Client: The residue that catches my eye is a lysine, in a loop just ahead of two closely spaced cysteines. It belongs to my target, an HMA domain-containing protein from Bacteroidota: MEALEVKNVKCGGCVDAIKNGLAELDGIDVKNIDIPTGKLEFESNGTTPLDKVKEKLDNLGYPANS

My starting antibody Fv is: VH: QVQLQESGPGLVKPSETLSLTCTVSGGSLSSDDDLLGWIRQPPGKGLEWIGSIFTDGFTLYNPSLKSRVTISVDTSKNQFSLKMNSMTAADTAVYYCARADESLYDYTDYNYWYPFAYWGQGTLVTVSS VL: QSALTQPPSVSGAPGQRVAISCTGSSANIGAGRSVHWYQQLPRTAPKLLIYGNNKRPSGVPDRFSGSQSGTSASLVITGLQPEDEADYFCQSSDSKLVSLVFGTGTKVTVL

The predicted pose of the binder on its target:
């Protein structure tokens, strides 16, 4: 279980956008997105490196802090 | 007490850009949690969400319209705006601006989208040559 | 086109009960997404009538009630009045479209 803190998570629409966007990445399975904190929890099988996950999040408008 | 008023042209030629402004009165655009939206209604038809903006500038768009829509906010003027490029006859509609009410929001419910509590009167935009 | 389907019209006599369905899918109402309802009187802007499935904003009479079950929602009007003649729209969000979605609309006619 990996975790990132992402910006701009304000509503259920943001959660949907992140889930759908990250579903395009091989081997990434989003488990939870906490709206109050922006905490994104996911599992990775190693196919997509963390840097590509962060790049995708940035392109979606939800850049990771860590 | 909160009031919204749309302003802009009522007639737009095909292929041109629509530009509308919504002016908010009876309240300030001051909170990051304020959600502002644009919704349209073709004559005699249903409602279609165009997009929304939070007062910090973060936007959400209807994916079917996203490629030609820009929403912006100017909190110092209590205004937010809509630009829609490449207008066609299919874009003829009444355009409404709207605002959520934070007191009705339950952000602990992850499946909750904001209801629009305050609506402008609407402005008819006709796309015709 | 619309992810939420409503009957095009319903009717009732003054004092009667009418119900308006809002049928969605597993991607919206069936995923637990909240349903809001708007009343649109002729030639006016929509007005928020019900939010969060079943809550009334201040000023909305208690003869308006909402509910949700499975992939559908319902708006019920009891004690139908002539001024209730209007169009009614449900709204939810859709996780697959990543969009707010409105229902197709229902015209209520008071006989």
């Amino acid at each position: 279980m990996e975790a990132l803190e992402v910006k701009n998570v304000k509503c259920g629409g943001c959660v949907d956008a992140i889930k759908n966007g990250l579903a395009e990445l091989d081997g990434i399975d989003v488990k939870n997105i906490d709206i109050p904190t922006g905490k994104l929890e996911f599992e990775s099988n190693g196919t997509t490196p963390l840097d590509k996950v962060k790049e995708k999040l940035d392109n979606l408008g939800y850049p990771a802090n860590s | 007490q909160v009031q919204l008023q749309e302003s802009g042209p009522g007639l737009v030629k095909p292929s041109e850009t629509l530009s509308l402004t919504c002016t908010v009165s009876g309240g300030s655009l001051s909170s990051d949690d304020d959600l502002l939206g644009w919704i349209r209604q073709p004559p005699g038809k249903g409602l279609e969400w165009i997009g929304s903006i939070f007062t910090d500038g973060f936007t959400l768009y209807n994916p079917s319209l996203k490629s030609r829509v820009t929403i912006s906010v100017d909190t110092s003027k209590n205004q937010f705006s809509l630009k829609m490029n490449s207008m066609t006859a299919a874009d003829t509609a009444v355009y409404y601006c709207a605002r959520a009410d934070e007191s009705l929001y339950d952000y602990t419910d992850y499946n909750y989208w904001y209801p629009f509590a305050y609506w402008g009167q609407g402005t008819l935009v006709t796309v015709s040559s | 086109q619309s992810a939420l389907t409503q009957p095009p019209s319903v009717s009732g006599a003054p004092g009667q009960r009418v119900a308006i369905s809002c049928t969605g899918s597993s991607a919206n109402i069936g995923a637990g997404r909240s349903v809001h309802w708007y009343q649109q009187l002729p030639r006016t802007a929509p007005k928020l009538l019900i939010y969060g499935n079943n809550k009334r904003p201040s000023g909305v009479p208690d003869r308006f009630s909402g509910s949700q079950s499975g992939t559908s929602a319902s708006l019920v009007i009891t004690g139908l009045q002539p001024e209730d003649e209007a169009d009614y729209f449900c709204q939810s969000s859709d996780s697959k479209l990543v969009s707010l979605v409105f229902g197709t609309g229902t015209k209520v006619t008071v006989l």

Consultant: That is the target's K10, numbering sequentially along each chain. Every structure and binding verdict here comes from computation, not experiment.

VH F54 and F58 lie against K10, and VH D56 forms a salt bridge with it. The third VH binding loop, CDR-H3, covers target C11, G12, G13 and I35. On the target's neighbouring helix, VL R33 pairs with D16, VL V98 rests on D16, A17 and N20, and the backbones of VL S95 and K96 hydrogen-bond to N20. Each trial edits the template, meaning the best design so far.

Client: What do F to Q at position 58 and Y to W at position 105, both in VH, do to complex formation?

Consultant: It is predicted to be essentially unaffected. In CDR-H2, F58 packs against target N8, K10 and Y62, whereas glutamine keeps only N8, hydrogen-bonding to its backbone. W105 reaches target C11, where tyrosine has no stable contact. Gains and losses may cancel, and neither edit is kept.

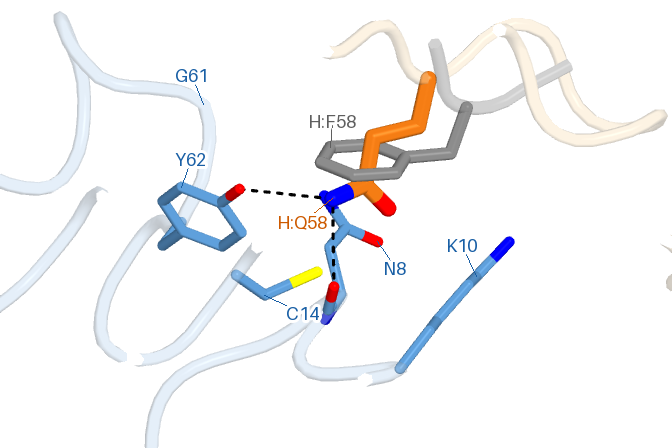
VH F to Q at position 58 beside target N8, K10 and Y62, with the old side chain gray, the new orange and the target blue. Only one of the repeated predictions is pictured each time, with dashes for its possible hydrogen bonds; the text follows the consensus of the predictions, so the two can differ.

Client: How does R to L at VL position 33 affect the favourability of binding?

Consultant: It goes down in the prediction. This CDR-L1 arginine pairs with target D16, and leucine has no charge to offer. The variant has no reliable docked arrangement, so blaming the lost salt bridge is an inference.

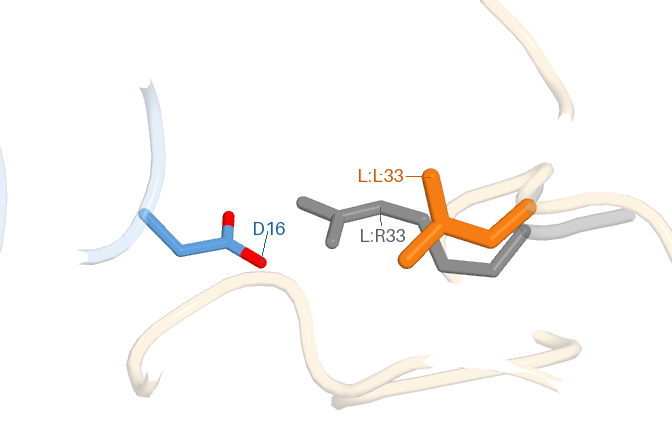
VL R to L at position 33, overlaid on the template's pose, with target D16.

Client: With R to W at position 33 and S to T at position 95, both in VL, is binding tighter or looser?

Consultant: Much looser, as modelled, with no dependable pose. Tryptophan cannot replace the charge facing target D16, while threonine adds branching where CDR-L3 meets target N20. I suspect the arginine's removal, but the edits are not separated.

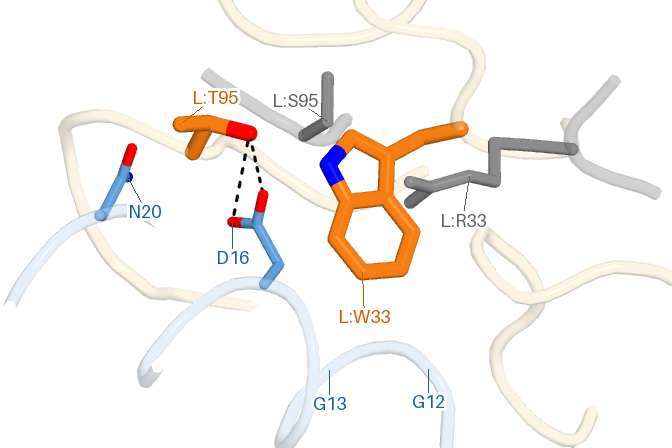
VL R to W at position 33 and S to T at position 95, with target D16 and N20.

Client: Do Y to W at position 107 and Y to F at position 110 in VH make binding worse?

Consultant: No, it is predicted to be about equal. Y107 only grazes target I35 and P36, and the larger tryptophan settles onto them. Residue 110 moves from target I35 to V15, and VH D33 gains a salt bridge to K10. These contacts bring no clear benefit, so the template stands.

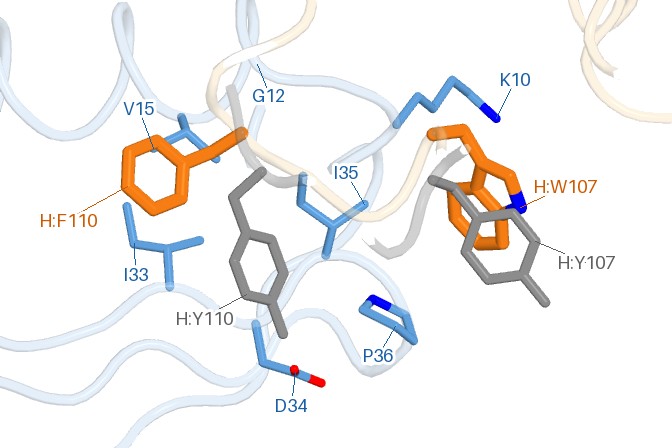
VH Y to W at position 107 and Y to F at position 110, with target V15, I35 and P36.

Client: Does S to N at VL position 95 cost affinity?

Consultant: No, predicted affinity is preserved. The hydrogen bond to target N20 uses the binder's backbone, which asparagine supplies just as serine does. The edit is not adopted.

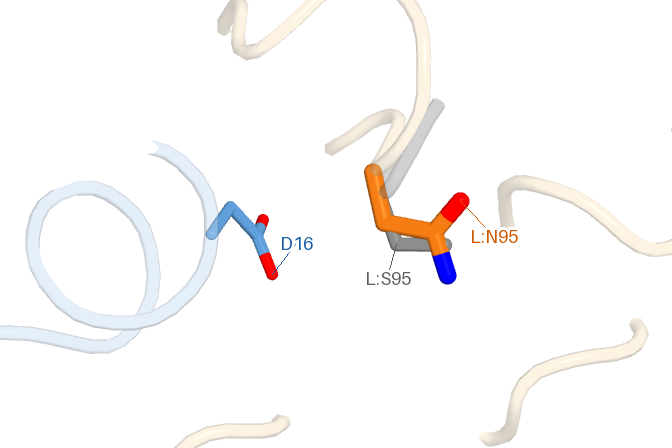
VL S to N at position 95, with target D16.

Client: What happens to complex formation with F to R at VH position 54 and S to L at VL position 95?

Consultant: It is predicted to be strongly disfavoured, and the binder cannot be placed with confidence. F54 lies against target K10, so arginine could bring like charges together. Leucine also adds bulk near target N20, and either edit could contribute.

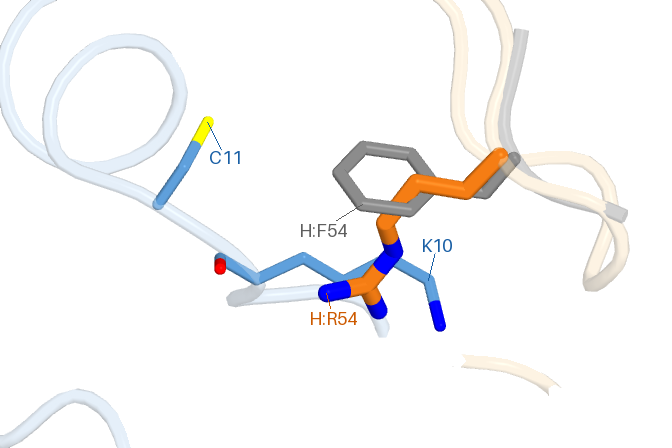
VH F to R at position 54, overlaid on the template's pose, with target K10 and C11.

Client: How does Y to F at VH position 110, alone, affect favourability?

Consultant: The computed favourability hardly moves. The ring again trades target I35 for V15, one hydrophobic partner for another, so the hydroxyl seems dispensable. The template is unchanged.

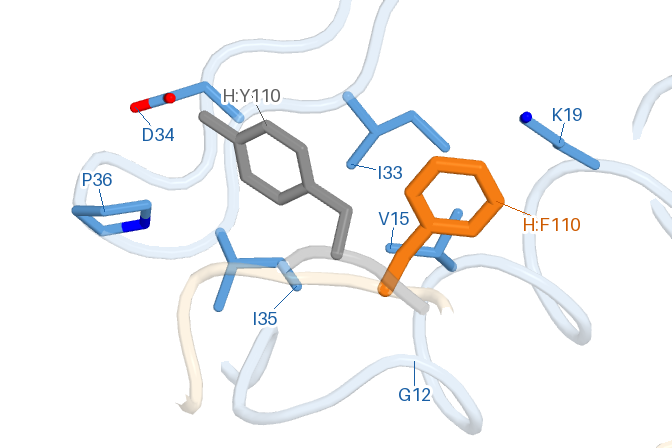
VH Y to F at position 110, with target V15, I33 and I35.

Client: Does R to Y at VL position 33 tighten or loosen binding?

Consultant: It loosens it greatly in the prediction, leaving no trustworthy pose. Tyrosine can donate a hydrogen bond but cannot form a salt bridge with target D16. Every uncharged replacement so far fares poorly, which suggests the charge matters.

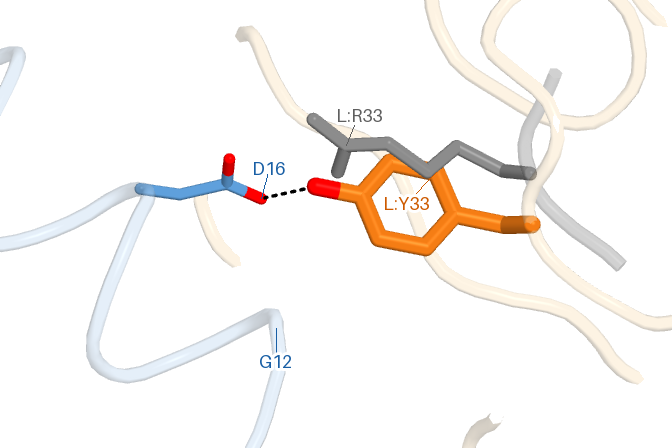
VL R to Y at position 33, with target G12 and D16.

Client: Is binding worse with F to Y at position 58 and Y to S at position 105 in VH?

Consultant: Yes, it is predicted to be worse. Tyrosine adds a hydroxyl to the ring lying among target N8, K10 and Y62, and serine removes a ring with no stable target contact. Without a convincing pose, I cannot assign the cause.

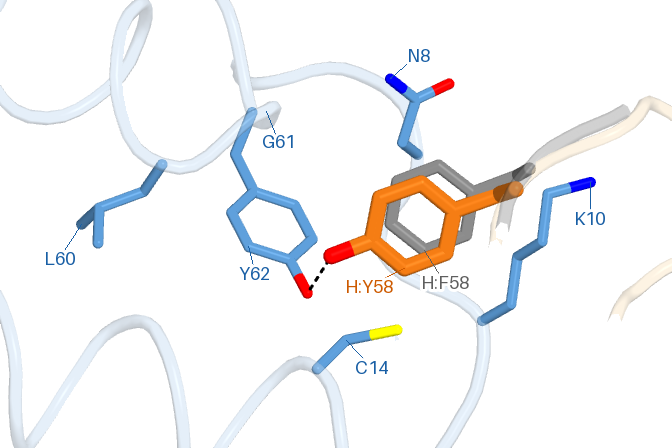
VH F to Y at position 58, with target N8, K10 and Y62.

Client: Is affinity lost with F to R at position 54 and F to L at position 58 in VH?

Consultant: Yes, predicted affinity falls sharply, and the placement is uncertain. Both rings that touch target K10 are gone. Arginine at 54 now features in both a VH-only and a mixed pair with large losses, which fits charge repulsion, though it is never tried alone.

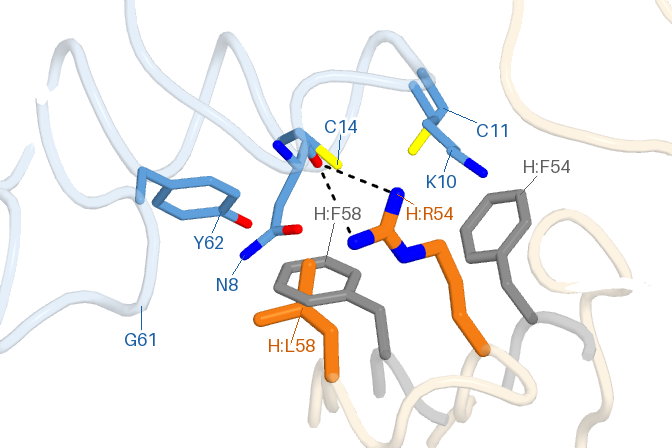
VH F to R at position 54 and F to L at position 58, with target N8, K10 and Y62.

Client: What does F to H at VH position 58 do to complex formation?

Consultant: It is predicted to be strongly favoured, and this becomes the template. Histidine gives up target K10, keeps packing on N8 and Y62, and adds a hydrogen bond to Y62. Elsewhere, VH L60 meets target G13 and VH Y105 meets C11. A compact polar ring probably suits this spot because it can both pack and hydrogen-bond.

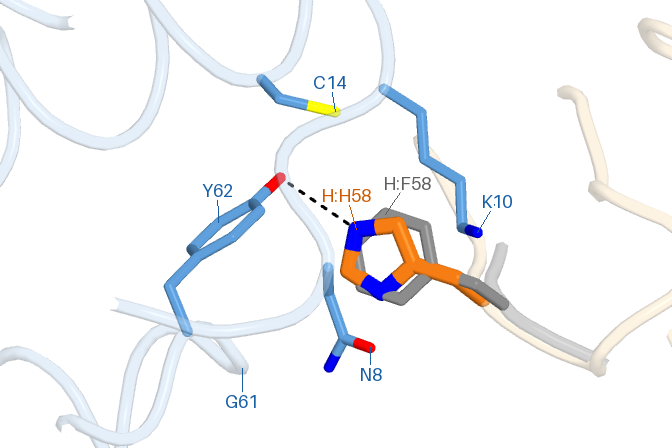
VH F to H at position 58, with target N8, K10 and Y62.

Client: On that template, how does D to S at VH position 109 affect favourability?

Consultant: It goes down, by the computation. Neither side chain has a lasting target contact, yet VH Y105 leaves target C11 and VH T108 leaves P36. Aspartate may help shape CDR-H3, so it stays.

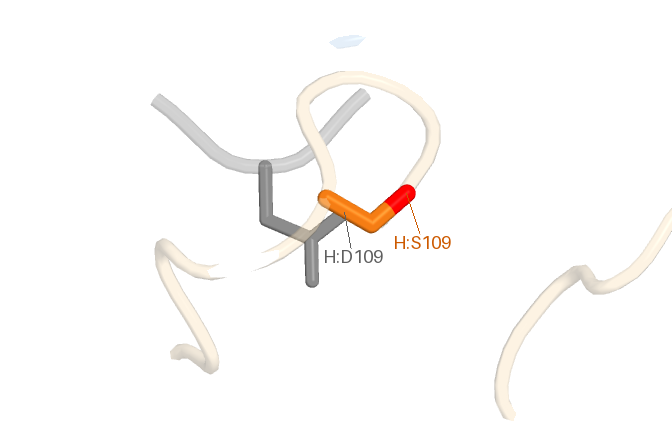
VH D to S at position 109, with no target residue close enough to draw.

Client: Tighter or looser with Y to A at position 105 and T to Y at position 108 in VH?

Consultant: Looser, as predicted. Alanine loses tyrosine's contact with target C11, while Y108 sits against P36 as threonine does. Either the lost ring or the added bulk could be responsible.

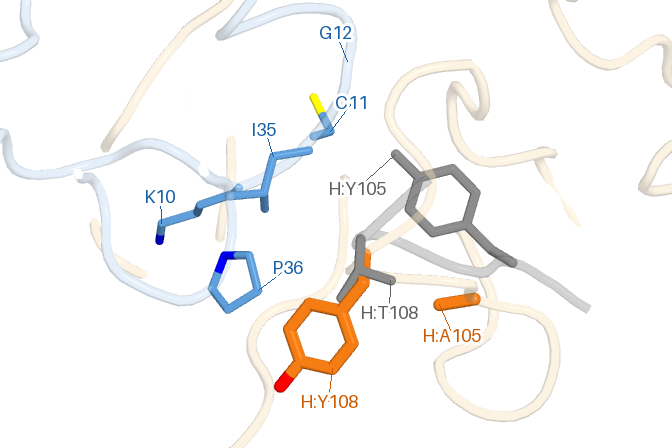
VH Y to A at position 105 and T to Y at position 108, with target C11 and P36.

Client: Does Y to G at VH position 114 bind worse?

Consultant: Yes, the modelled binding is worse. In this template neither residue holds a steady target contact, so contacts do not explain it. Glycine may leave CDR-H3 too flexible.

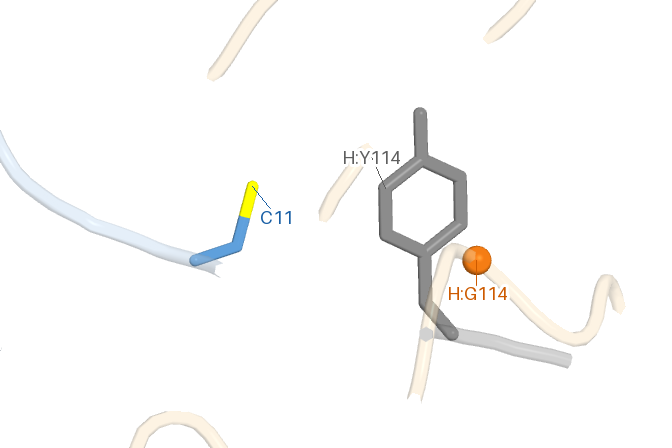
VH Y to G at position 114, with target C11.

Client: Does D to S at VH position 56 lose affinity?

Consultant: No, expected affinity is about the same. The salt bridge to target K10 dwindles to a glancing touch, and VH Y105 leaves C11, so neither interaction looks essential. With no gain, the template keeps its aspartate.

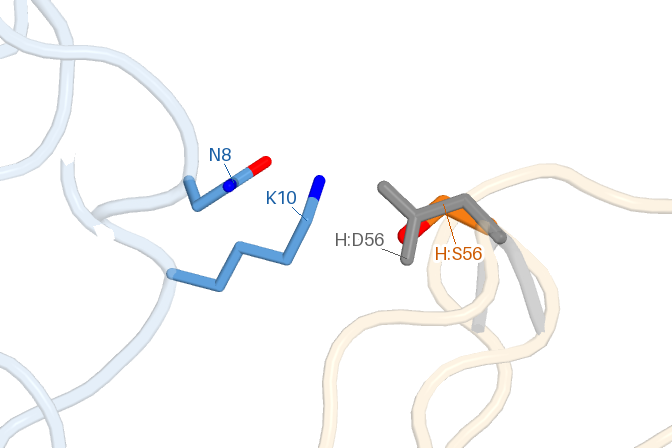
VH D to S at position 56, with target N8 and K10.

Client: How does complex formation respond to W to L at VH position 113?

Consultant: It is predicted to be disfavoured. Tryptophan lies on target G12 and G13, where the lack of side chains exposes the helix backbone to a broad, flat ring. Leucine makes no lasting contact, probably for want of reach. VH L60 also loses G13, and VH Y105 loses C11.

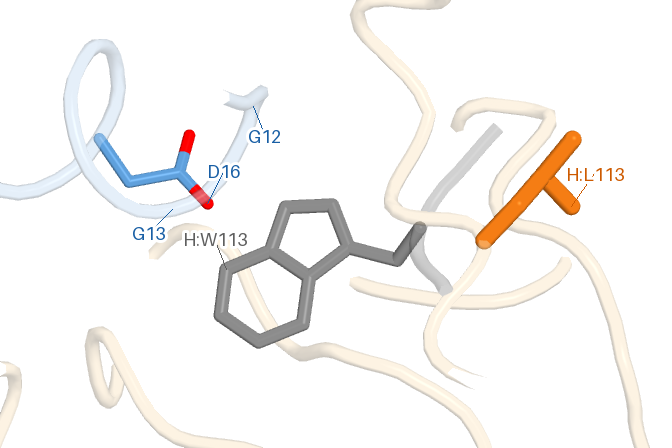
VH W to L at position 113, with target G12, G13 and D16.

Client: And the effect on favourability of F to E at VH position 54?

Consultant: It drops steeply in the prediction. Phenylalanine packs against target K10 and C11 in this template. Glutamate still touches K10 but forms no salt bridge and loses C11, as does VH Y105. With variants of either charge faring badly, this position seems to need a nonpolar surface.

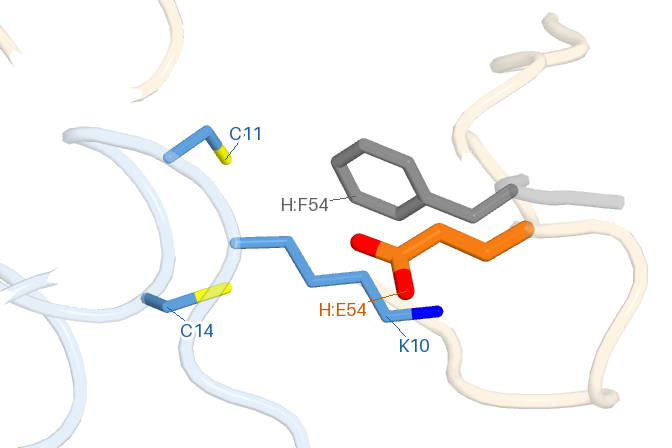
VH F to E at position 54, with target K10, C11 and C14.

Client: With Y to N at VH position 110 and S to P at VL position 95, is binding tighter or looser?

Consultant: Tighter, as modelled, and both edits enter the template. Y110 rests on target V15 by this stage, and asparagine keeps that contact while hydrogen-bonding to the backbone of I33. Proline loses the bond to target N20 and only brushes D16 and N20.

VH Y112 gains a backbone-to-backbone hydrogen bond with target G12, and VH Y114 packs on K10 and bonds to its backbone. VH Y105 and T108 release C11 and P36. A smaller residue at 110 may let CDR-H3 settle closer, but neither edit can be credited alone.

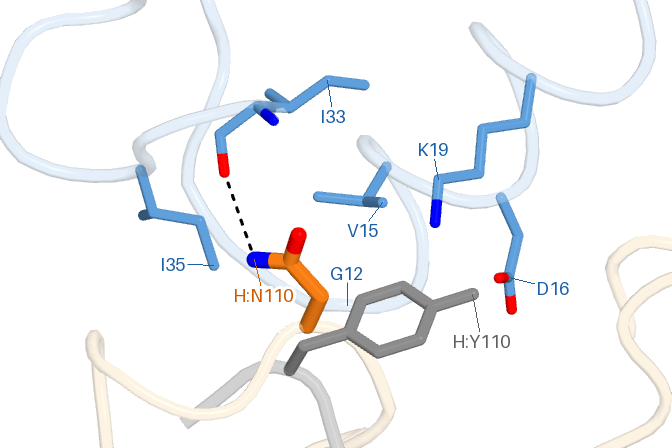
VH Y to N at position 110, with target G12, V15 and I33.

Client: Which design is best overall?

Consultant: That one, carrying F to H at VH position 58, Y to N at VH position 110 and S to P at VL position 95. It is predicted to bind far better than the start, with moderate confidence in its interface: VH: QVQLQESGPGLVKPSETLSLTCTVSGGSLSSDDDLLGWIRQPPGKGLEWIGSIFTDGHTLYNPSLKSRVTISVDTSKNQFSLKMNSMTAADTAVYYCARADESLYDYTDNNYWYPFAYWGQGTLVTVSS VL: QSALTQPPSVSGAPGQRVAISCTGSSANIGAGRSVHWYQQLPRTAPKLLIYGNNKRPSGVPDRFSGSQSGTSASLVITGLQPEDEADYFCQSSDPKLVSLVFGTGTKVTVL

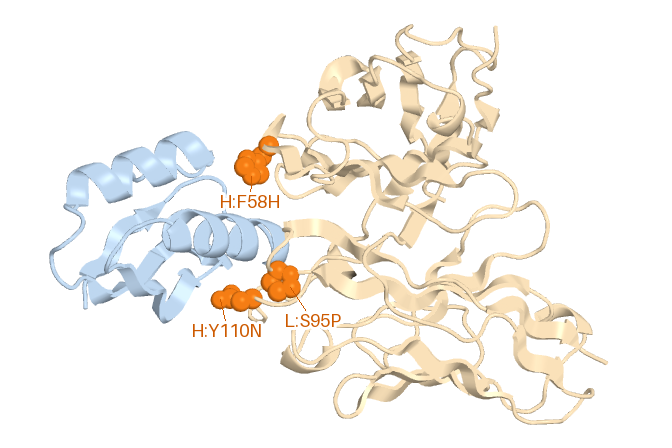
The final complex, with the target pale blue, the binder pale orange and side chains that differ from the start as orange spheres.

Client: So what does this target want from a binder?

Consultant: The predictions favour a nonpolar ring at VH 54 against target K10 and C11, histidine at VH 58 beside N8 and Y62, tryptophan at VH 113 over G12 and G13, and arginine at VL 33 opposite D16. They also favour asparagine at VH 110, bonding to the target's I33 backbone, together with proline at VL 95. VH D56 is more forgiving despite its salt bridge.

They argue against charge at VH 54, uncharged replacements at VL 33 and a smaller side chain at VH 113. They also favour keeping VH D109 and Y114, which appear to matter even when they make no steady contact with the target.